Designing a minibinder against a Bradyrhizobium phage tail assembly chaperone-like domain-containing protein

Target sequence: MNIHYNGTTGQIMSYGFGADHGDGFEDSHFPGCKVAIIPDQPIDARTQRFDAGTWKVVDKDVPDPPPDRMWQVRGAVISELTETDRFVLPDFPISETARAAWVDYRKALRDSSKGRATPADVLSVIPSRPDGVDGFQWLRSQLAAPGA

Starting binder: QKSSPFEILVLFKDKNGNLVLASVEVDSPEEAFEVIKEARKIAKGKFHINVMLPEYVDPDKISSNAKKYKFSVPALFKYLRKIFQ

Predicted structure:
């Protein structure tokens, strides 16, 4: 089975079958994450981490560090740009007005971190998607209840 | 080793290449592992299937365009059998 793990902390981000990448591959969709191929086994990512020094899933022995919310927001912006690429293609079947709205949304995404040093400031300038989907709902909820 | 029930996210592509993000409640890490083994068997290994925890993985970052469903374990298997009949 494959796992995706944080190369710095050993946090297991995903596990499953059908990875296209070999050991030590850096997945650009998860910055700082790597792939390992390991024997099929149950994993509890809340209590276990990957130890690349021993190539084993081991118990966590320290509390998780606070999440890097700015890094998460920046990664979410990149993912949202990737997921919305098709809406600005000339042959995508939407109106010229709708396509222009997607162009404006994507410009706001690209500009969102300019001169902004906090996750809340970056998110505050990201407008609603033209289709009403919130690509940042999870992050907004995490920042609204940071002690939870 | 008993834990409270918890949510897992199961990400897969269907045979048409559409992303599906399934939220599934499980009673243990062992059940989560059995879920993905059975799902792989139903899909005949034709697509990737991965488990993520929403505590560590932002589902919006994975795909804002994925078809999103909430399933029980039996309902997930029924869905998979329908699309891979």
């Amino acid at each position: 089975m494959n796992i995706h793990y944080n190369g710095t902390t050993g946090q297991i981000m995903s596990y499953g079958f059908g990875a296209d990448h070999g050991d030590g591959f850096e997945d650009s969709h998860f910055p700082g994450c790597k792939v390992a191929i390991i024997p099929d086994q149950p994993i509890d990512a809340r209590t276990q981490r990957f130890d690349a020094g021993t190539w084993k899933v081991v118990d966590k022995d320290v509390p998780d560090p606070p999440p890097d919310r700015m890094w998460q927001v920046r990664g979410a912006v990149i993912s949202e740009l990737t997921e919305t690429d098709r809406f600005v293609l000339p042959d995508f079947p939407i109106s010229e007005t709708a396509r222009a709205a997607w162009v404006d949304y994507r410009k706001a995404l690209r500009d969102s971190s300019k001169g902004r040093a906090t996750p809340a400031d970056v998110l505050s300038v990201i407008p609603s998607r033209p289709d009403g989907v919130d690509g940042f709902q999870w992050l907004r909820s995490q920042l609204a209840a940071p002690g939870a | 080793q008993k834990s409270s029930p918890f949510e897992i996210l199961v990400l897969f592509k269907d045979k048409n290449g559409n992303l599906v993000l399934a939220s599934v409640e499980v009673d243990s890490p062992e059940e989560a592992f059995e879920v993905i083994k059975e799902a792989r068997k139903i899909a005949k290994g034709k697509f990737h299937i991965n488990v993520m925890l929403p505590e560590y993985v932002d589902p919006d970052k994975i795909s804002s365009n994925a078809k999103k469903y909430k399933f029980s374990v039996p309902a997930l298997f029924k869905y998979l059998r329908k699309i891979f009949q």

All structures and binding outcomes here are computed predictions, and none comes from an assay.

1. The binder substitutions Phe47→Ala/Tyr56→Glu are expected to hurt. Tyr56 lies in a loop, resting against target Gln11, Met13 and Arg46 and hydrogen-bonding to Lys60 and Asp64. In a shifted pose, glutamate keeps only Gln11 and Met13 and brings its negative charge near Asp64. Since Phe47 had no stable contact to lose, the tyrosine is the likelier cause.

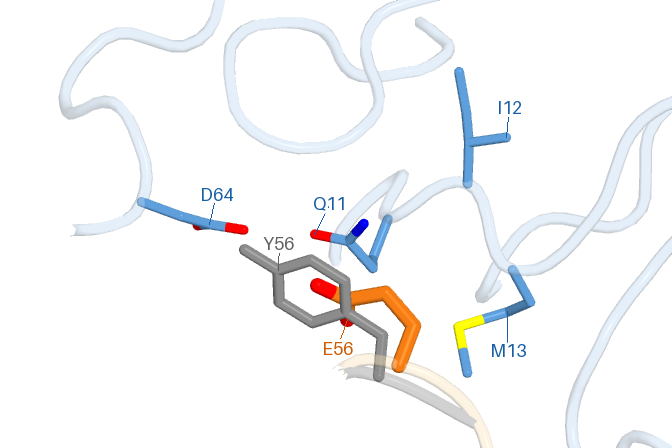
Tyr56→Glu near target Gln11, Met13 and Asp64, with the old side chain gray, the new one orange and target residues blue. Only one of the repeated predictions is pictured each time, with dashes for its possible hydrogen bonds; only those that persist from model to model count as bonds in the text.

2. Asn50→Asp/Glu55→His is also expected to hurt. Asn50, on the binder's third strand, sits against target Tyr15, whereas aspartate only grazes that stretch. His55 finds target Pro67, but this may not offset placing a charge beside the paired strands.

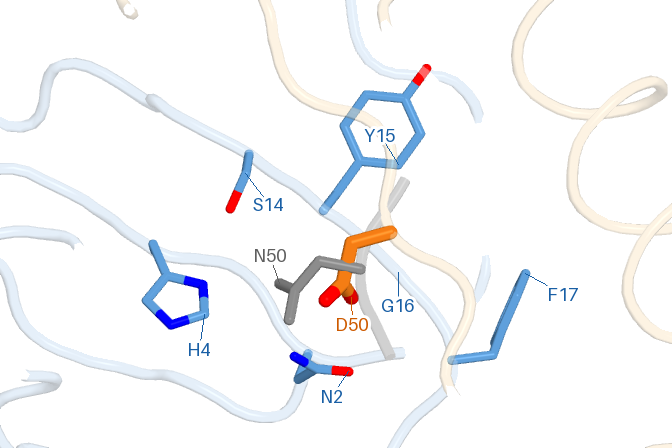
Asn50→Asp beside target Ser14, Tyr15, Gly16 and Phe17.

3. Met52→Leu/Asp60→Leu is expected to make little difference. Leucine preserves the strand contact with target Ser14, but at loop position 60 it cannot reproduce aspartate's hydrogen bonds to the backbone of target Gln137 and Trp138. The binder repositions and forms new bonds to target Arg69, Gln72 and Gln142, which may compensate. The starting design remains the running best.

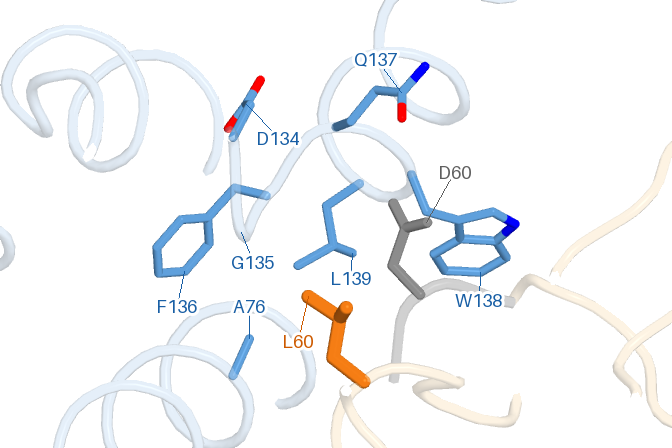
Asp60→Leu near target Gly135, Gln137 and Trp138.

4. With Phe33→Glu/Met52→Glu, the change is expected to hurt badly, and no reliable binding pose emerges. Phe33, on the binder's first helix, had covered target Asp40, Gln41 and Pro42, while Met52 lay against target Ser14. Both nonpolar side chains become charges that are costly to bury, and either could be responsible.

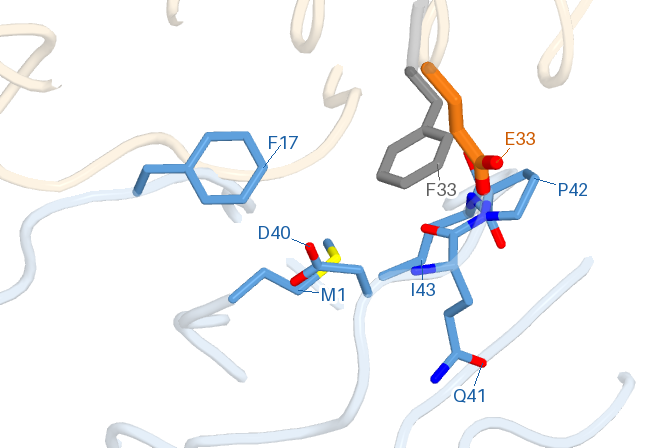
Phe33→Glu laid onto the earlier pose, near target Asp40, Gln41 and Pro42.

5. Phe33→Asp/Glu55→Met is likewise expected to hurt severely. Asp33 makes no lasting contact, and as the binder moves, its helix also loses the contacts from Glu30 to target Pro42 and from Lys37 to target Phe17. Met55 reaches target Pro67 and Trp71. Together with the previous variant, this suggests that an acid suits position 33 poorly.

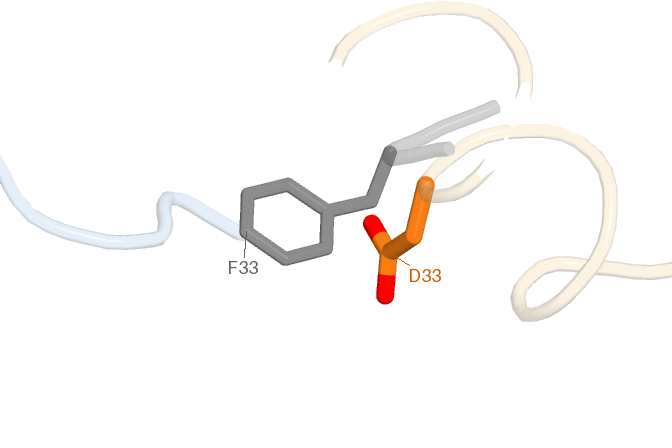
Phe33→Asp, with no target residue close enough to be drawn.

6. The pair Asp58→Trp/Asn65→Ile is expected to hurt. Loop residue Asp58 lies against target Trp138, but the bulky tryptophan meets target Trp71 instead, in an altered pose where binder Ile36 leaves target Tyr15. Position 65 has no consistent contact before or after, so the displacement may stem from position 58.

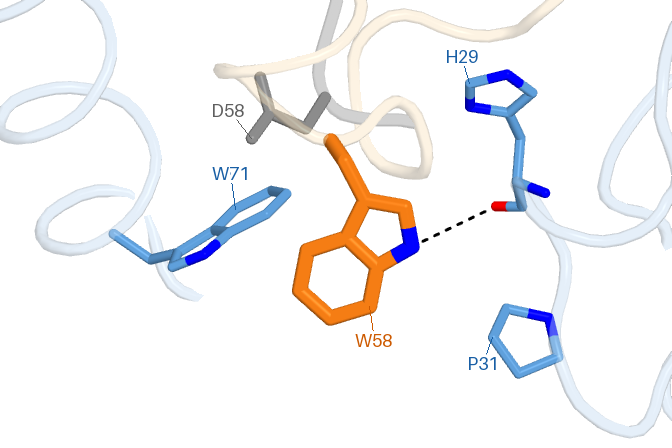
Asp58→Trp near target His29, Pro31 and Trp71.

7. Phe6→Met/Phe33→Ile is expected to hurt as well. Methionine, on the binder's first strand, loses the contact Phe6 made with target Arg46. Ile33 keeps target Gln41 but trades Asp40 and Pro42 for Met1, Tyr15 and Phe17 as the binder resettles. Staying hydrophobic does not appear sufficient, and the flat rings may matter at one or both sites.

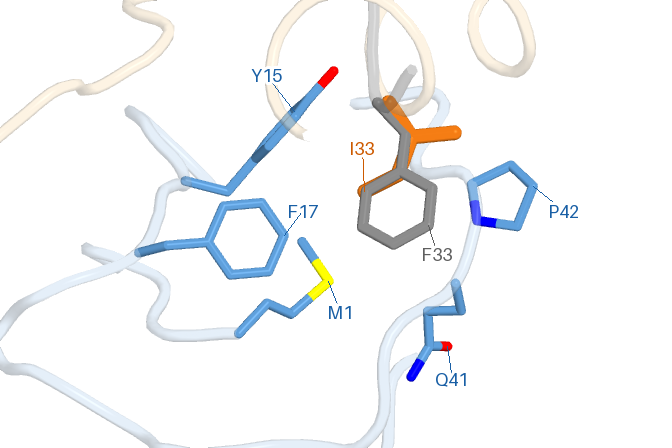
Phe33→Ile among target Met1, Tyr15, Phe17, Gln41 and Pro42.

8. Combining Tyr56→Glu/Asp60→Asn is expected to hurt. The binder shifts, Glu56 retains only target Met13, and Asn60 lets go of the target's Gly135 to Trp138 segment. Losing Asp60 was tolerated in variant 3, so suspicion again falls mainly on losing the tyrosine's ring and hydroxyl.

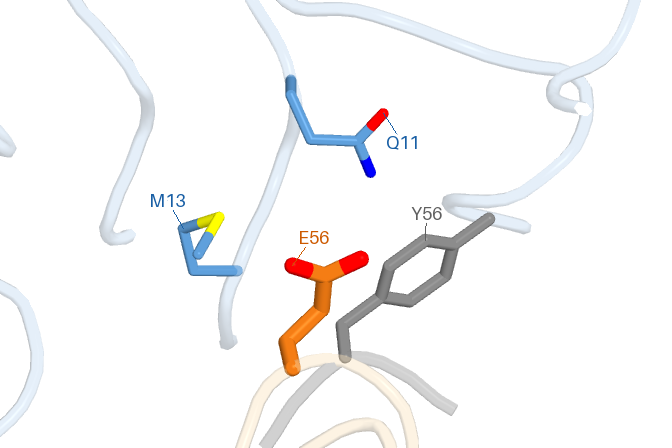
Tyr56→Glu beside target Gln11 and Met13.

9. His48→Ser/Lys61→Arg is expected to help. Lys61 only brushed the target, whereas arginine lies against target Ala76, forms a salt bridge with Glu80 and hydrogen-bonds to the Gly135 backbone, while its own backbone bonds to His29. Its broad guanidinium group can serve several partners at once, which plausibly anchors this loop. Ser48 may also contribute, exchanging histidine's contact with target Gly18 for a bond to the Asp20 backbone. Both substitutions carry forward in the new running best.

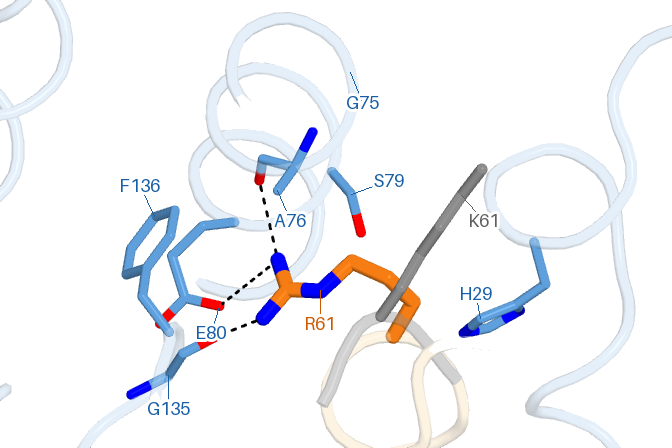
Lys61→Arg near target His29, Ala76, Glu80 and Gly135.

10. On that background, Phe47→Ala/Asn50→Gln is expected to help further. In the running best, Asn50 hydrogen-bonds to target Asn2 and touches Phe25. Glutamine, one carbon longer, gives up Phe25 but bonds to both Asn2 and Ser14, which may secure the strand pairing. Position 47 only skims the target with either side chain, though its share is not isolated. This variant becomes the running best.

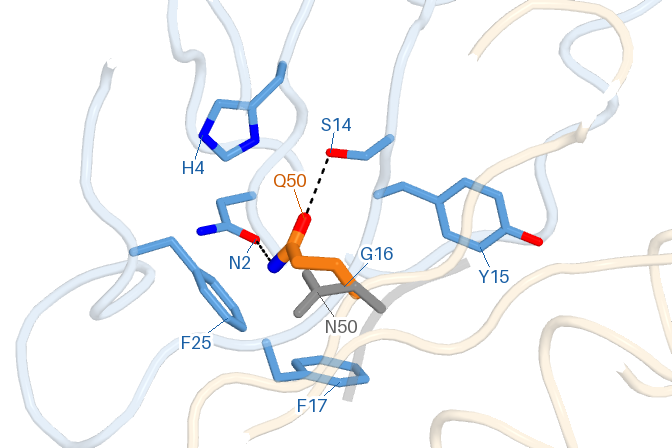
Asn50→Gln near target Asn2, Ser14 and Phe25.

11. Val51→Trp/Arg61→Val is expected to hurt greatly. Trp51 preserves the backbone pairing with target Tyr15 and adds contacts with Ser14 and Ala45. Valine, short and nonpolar, loses all of Arg61's interactions, including the salt bridge to target Glu80. That loss is a likely cause, although the large tryptophan may also disturb the fit.

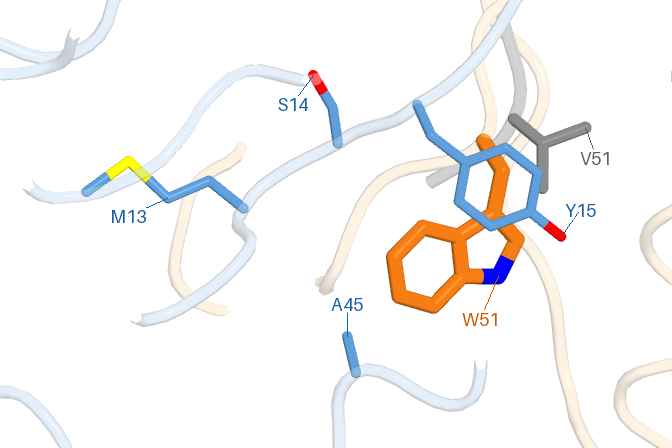
Val51→Trp near target Ser14, Tyr15 and Ala45.

12. Trimming the third strand with Ile49→Ala/Val51→Ala is expected to hurt. The backbone bonds to target Phe17 and Tyr15 survive, and both alanines touch those residues. Farther away, binder Phe6 leaves target Arg46, and binder Ser63 and Ser64 lose bonds to target Glu83 and Glu80. Branched side chains favor strands, so removing them may loosen the binder's seating.

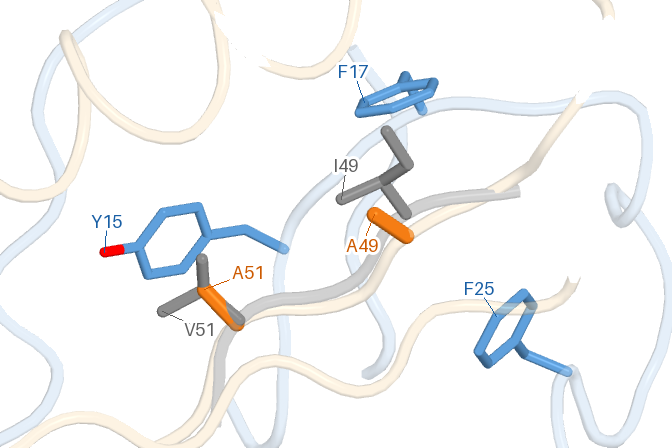
Ile49→Ala/Val51→Ala beside target Tyr15, Phe17 and Phe25.

13. Arg40→His/Ile62→Met is expected to hurt too. On the helix, histidine still meets target Phe17 but lacks arginine's salt bridge to target Asp40. In the loop, Met62 touches target His29 but loses isoleucine's backbone bond to it and its contact with target Phe30. Either loss could account for the result.

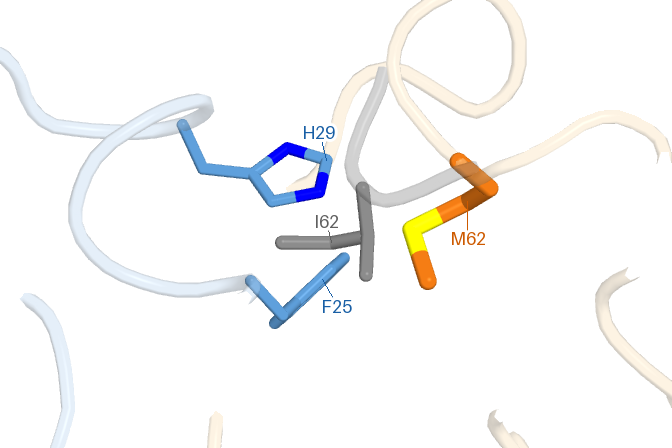
Ile62→Met near target Phe25 and His29.

14. Val51→Ala/Tyr56→Glu is expected to hurt substantially. Ala51 stays paired with target Tyr15, but Glu56 exchanges the tyrosine's whole network for a contact with target Met13. The binder moves, and its Ser63 and Ser64 lose their bonds to target Glu83, Glu80 and Arg129. Both substitutions have appeared in other unfavorable variants, and their costs may add.

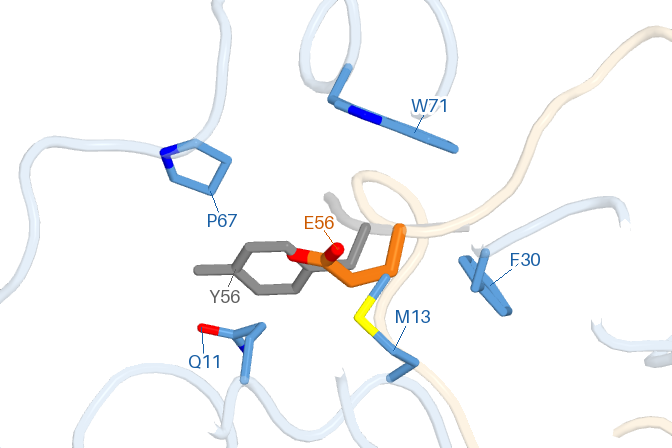
Tyr56→Glu near target Gln11, Met13 and Phe30.

15. Adding aromatic rings through Ser48→Phe/Asp58→Tyr is expected to hurt. Phe48 reaches target Gly18 and Ser28, where serine made only glancing contact, and Tyr58 stays against target Trp138. Elsewhere, binder Glu30 leaves target Pro42, and binder Phe6 moves from target Arg46 to Asp44. The local contacts offer no clear explanation.

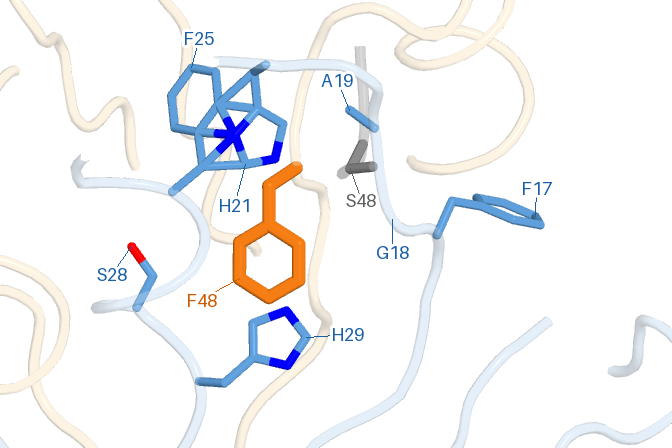
Ser48→Phe near target Gly18, Phe25 and Ser28.

16. The substitutions Ile36→Leu/Val51→Asp are expected to hurt. Leu36 keeps the helix against target Tyr15 and Phe17, and Asp51 even adds hydrogen bonds at target Ser14 and Tyr15. However, the binder shifts, pulling its Met52 off target Ser14 and its Leu53 off target Arg46. Burying a carboxylate may cost more than the new bonds repay.

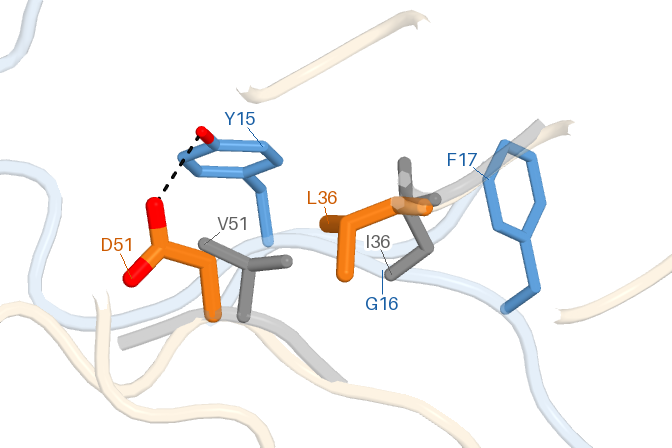
Ile36→Leu/Val51→Asp beside target Tyr15, Gly16 and Phe17.

17. Phe33→Leu/Val51→Ile, though conservative, is expected to hurt. Leu33 still covers target Asp40, Gln41 and Pro42 but misses Met1, which the ring reaches in the running best. Ile51 makes the same contacts as valine. These small differences hint at a close fit without showing which substitution matters more.

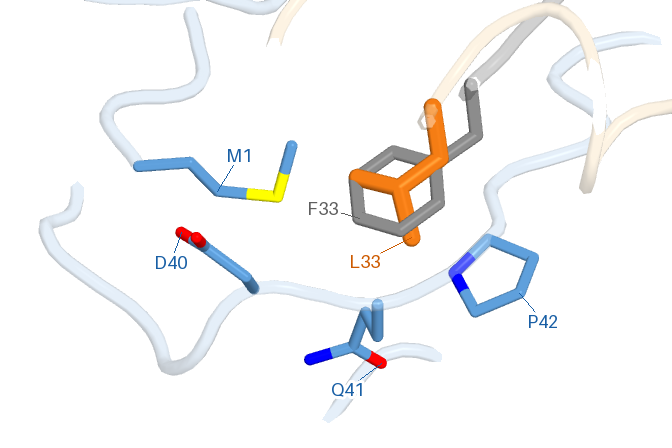
Phe33→Leu near target Met1, Asp40, Gln41 and Pro42.

18. Ile36→Glu/Gln50→Asn is expected to hurt heavily. Glu36 bonds to the backbone of target Phe17 but puts a charge where isoleucine lay against both Tyr15 and Phe17, and Asn50 loses the bonds to target Asn2 and Ser14. The binder settles differently, with its Lys37 off target Phe17. Earlier running bests tolerated Asn50, so the glutamate probably contributes much of the damage.

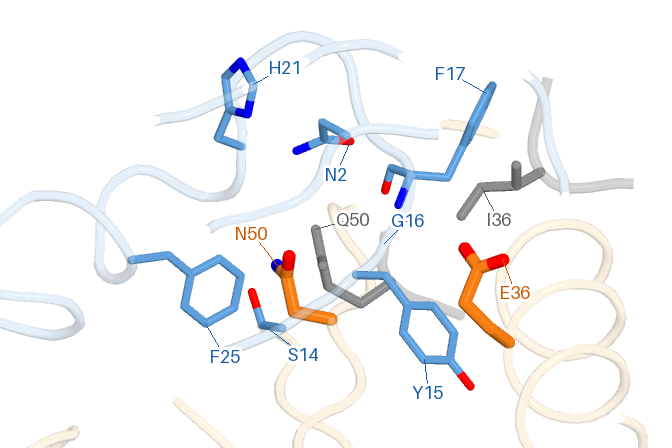
Ile36→Glu/Gln50→Asn near target Asn2, Ser14, Tyr15 and Phe17.

The best design overall is variant 10, which carries Phe47→Ala/His48→Ser/Asn50→Gln/Lys61→Arg. Its interface is modelled with confidence, and it is predicted to bind far better than the starting design.

Final binder: QKSSPFEILVLFKDKNGNLVLASVEVDSPEEAFEVIKEARKIAKGKASIQVMLPEYVDPDRISSNAKKYKFSVPALFKYLRKIFQ

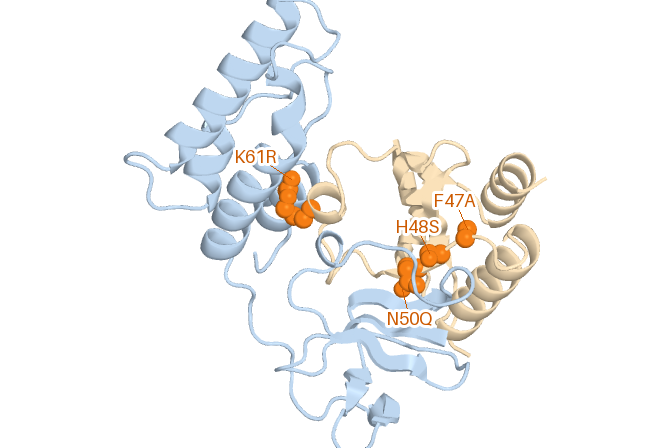
The final complex, with the target pale blue, the binder pale orange and side chains that differ from the start as orange spheres.

Because substitutions came in pairs, preferences at single positions remain inferences. The predictions favor a binder strand paired with target Tyr15 and Phe17, with branched, nonpolar Ile49 and Val51 flanking a Gln50 long enough to reach target Asn2 and Ser14. On the binder's helix, they favor aromatic Phe33 over target Met1 and Asp40 to Pro42, nonpolar Ile36 against target Tyr15 and Phe17, and a positive Arg40 facing target Asp40.

In the binder's loop, they favor Tyr56, whose ring lies by target Gln11 and Arg46 and which bonds to Lys60 and Asp64. They also favor Arg61 paired with target Glu80, Ile62 against target Phe30, and small polar residues at 63 to 65 that bond to target Glu80, Glu83 and Arg129. Binder positions 47, 52 and 60 appear to allow some variation. The predictions argue against acids at binder positions 33, 36, 50, 51 and 56, against trimming the paired strand to alanine, and against adding bulky rings at 48, 51 or 58 merely to gain contact.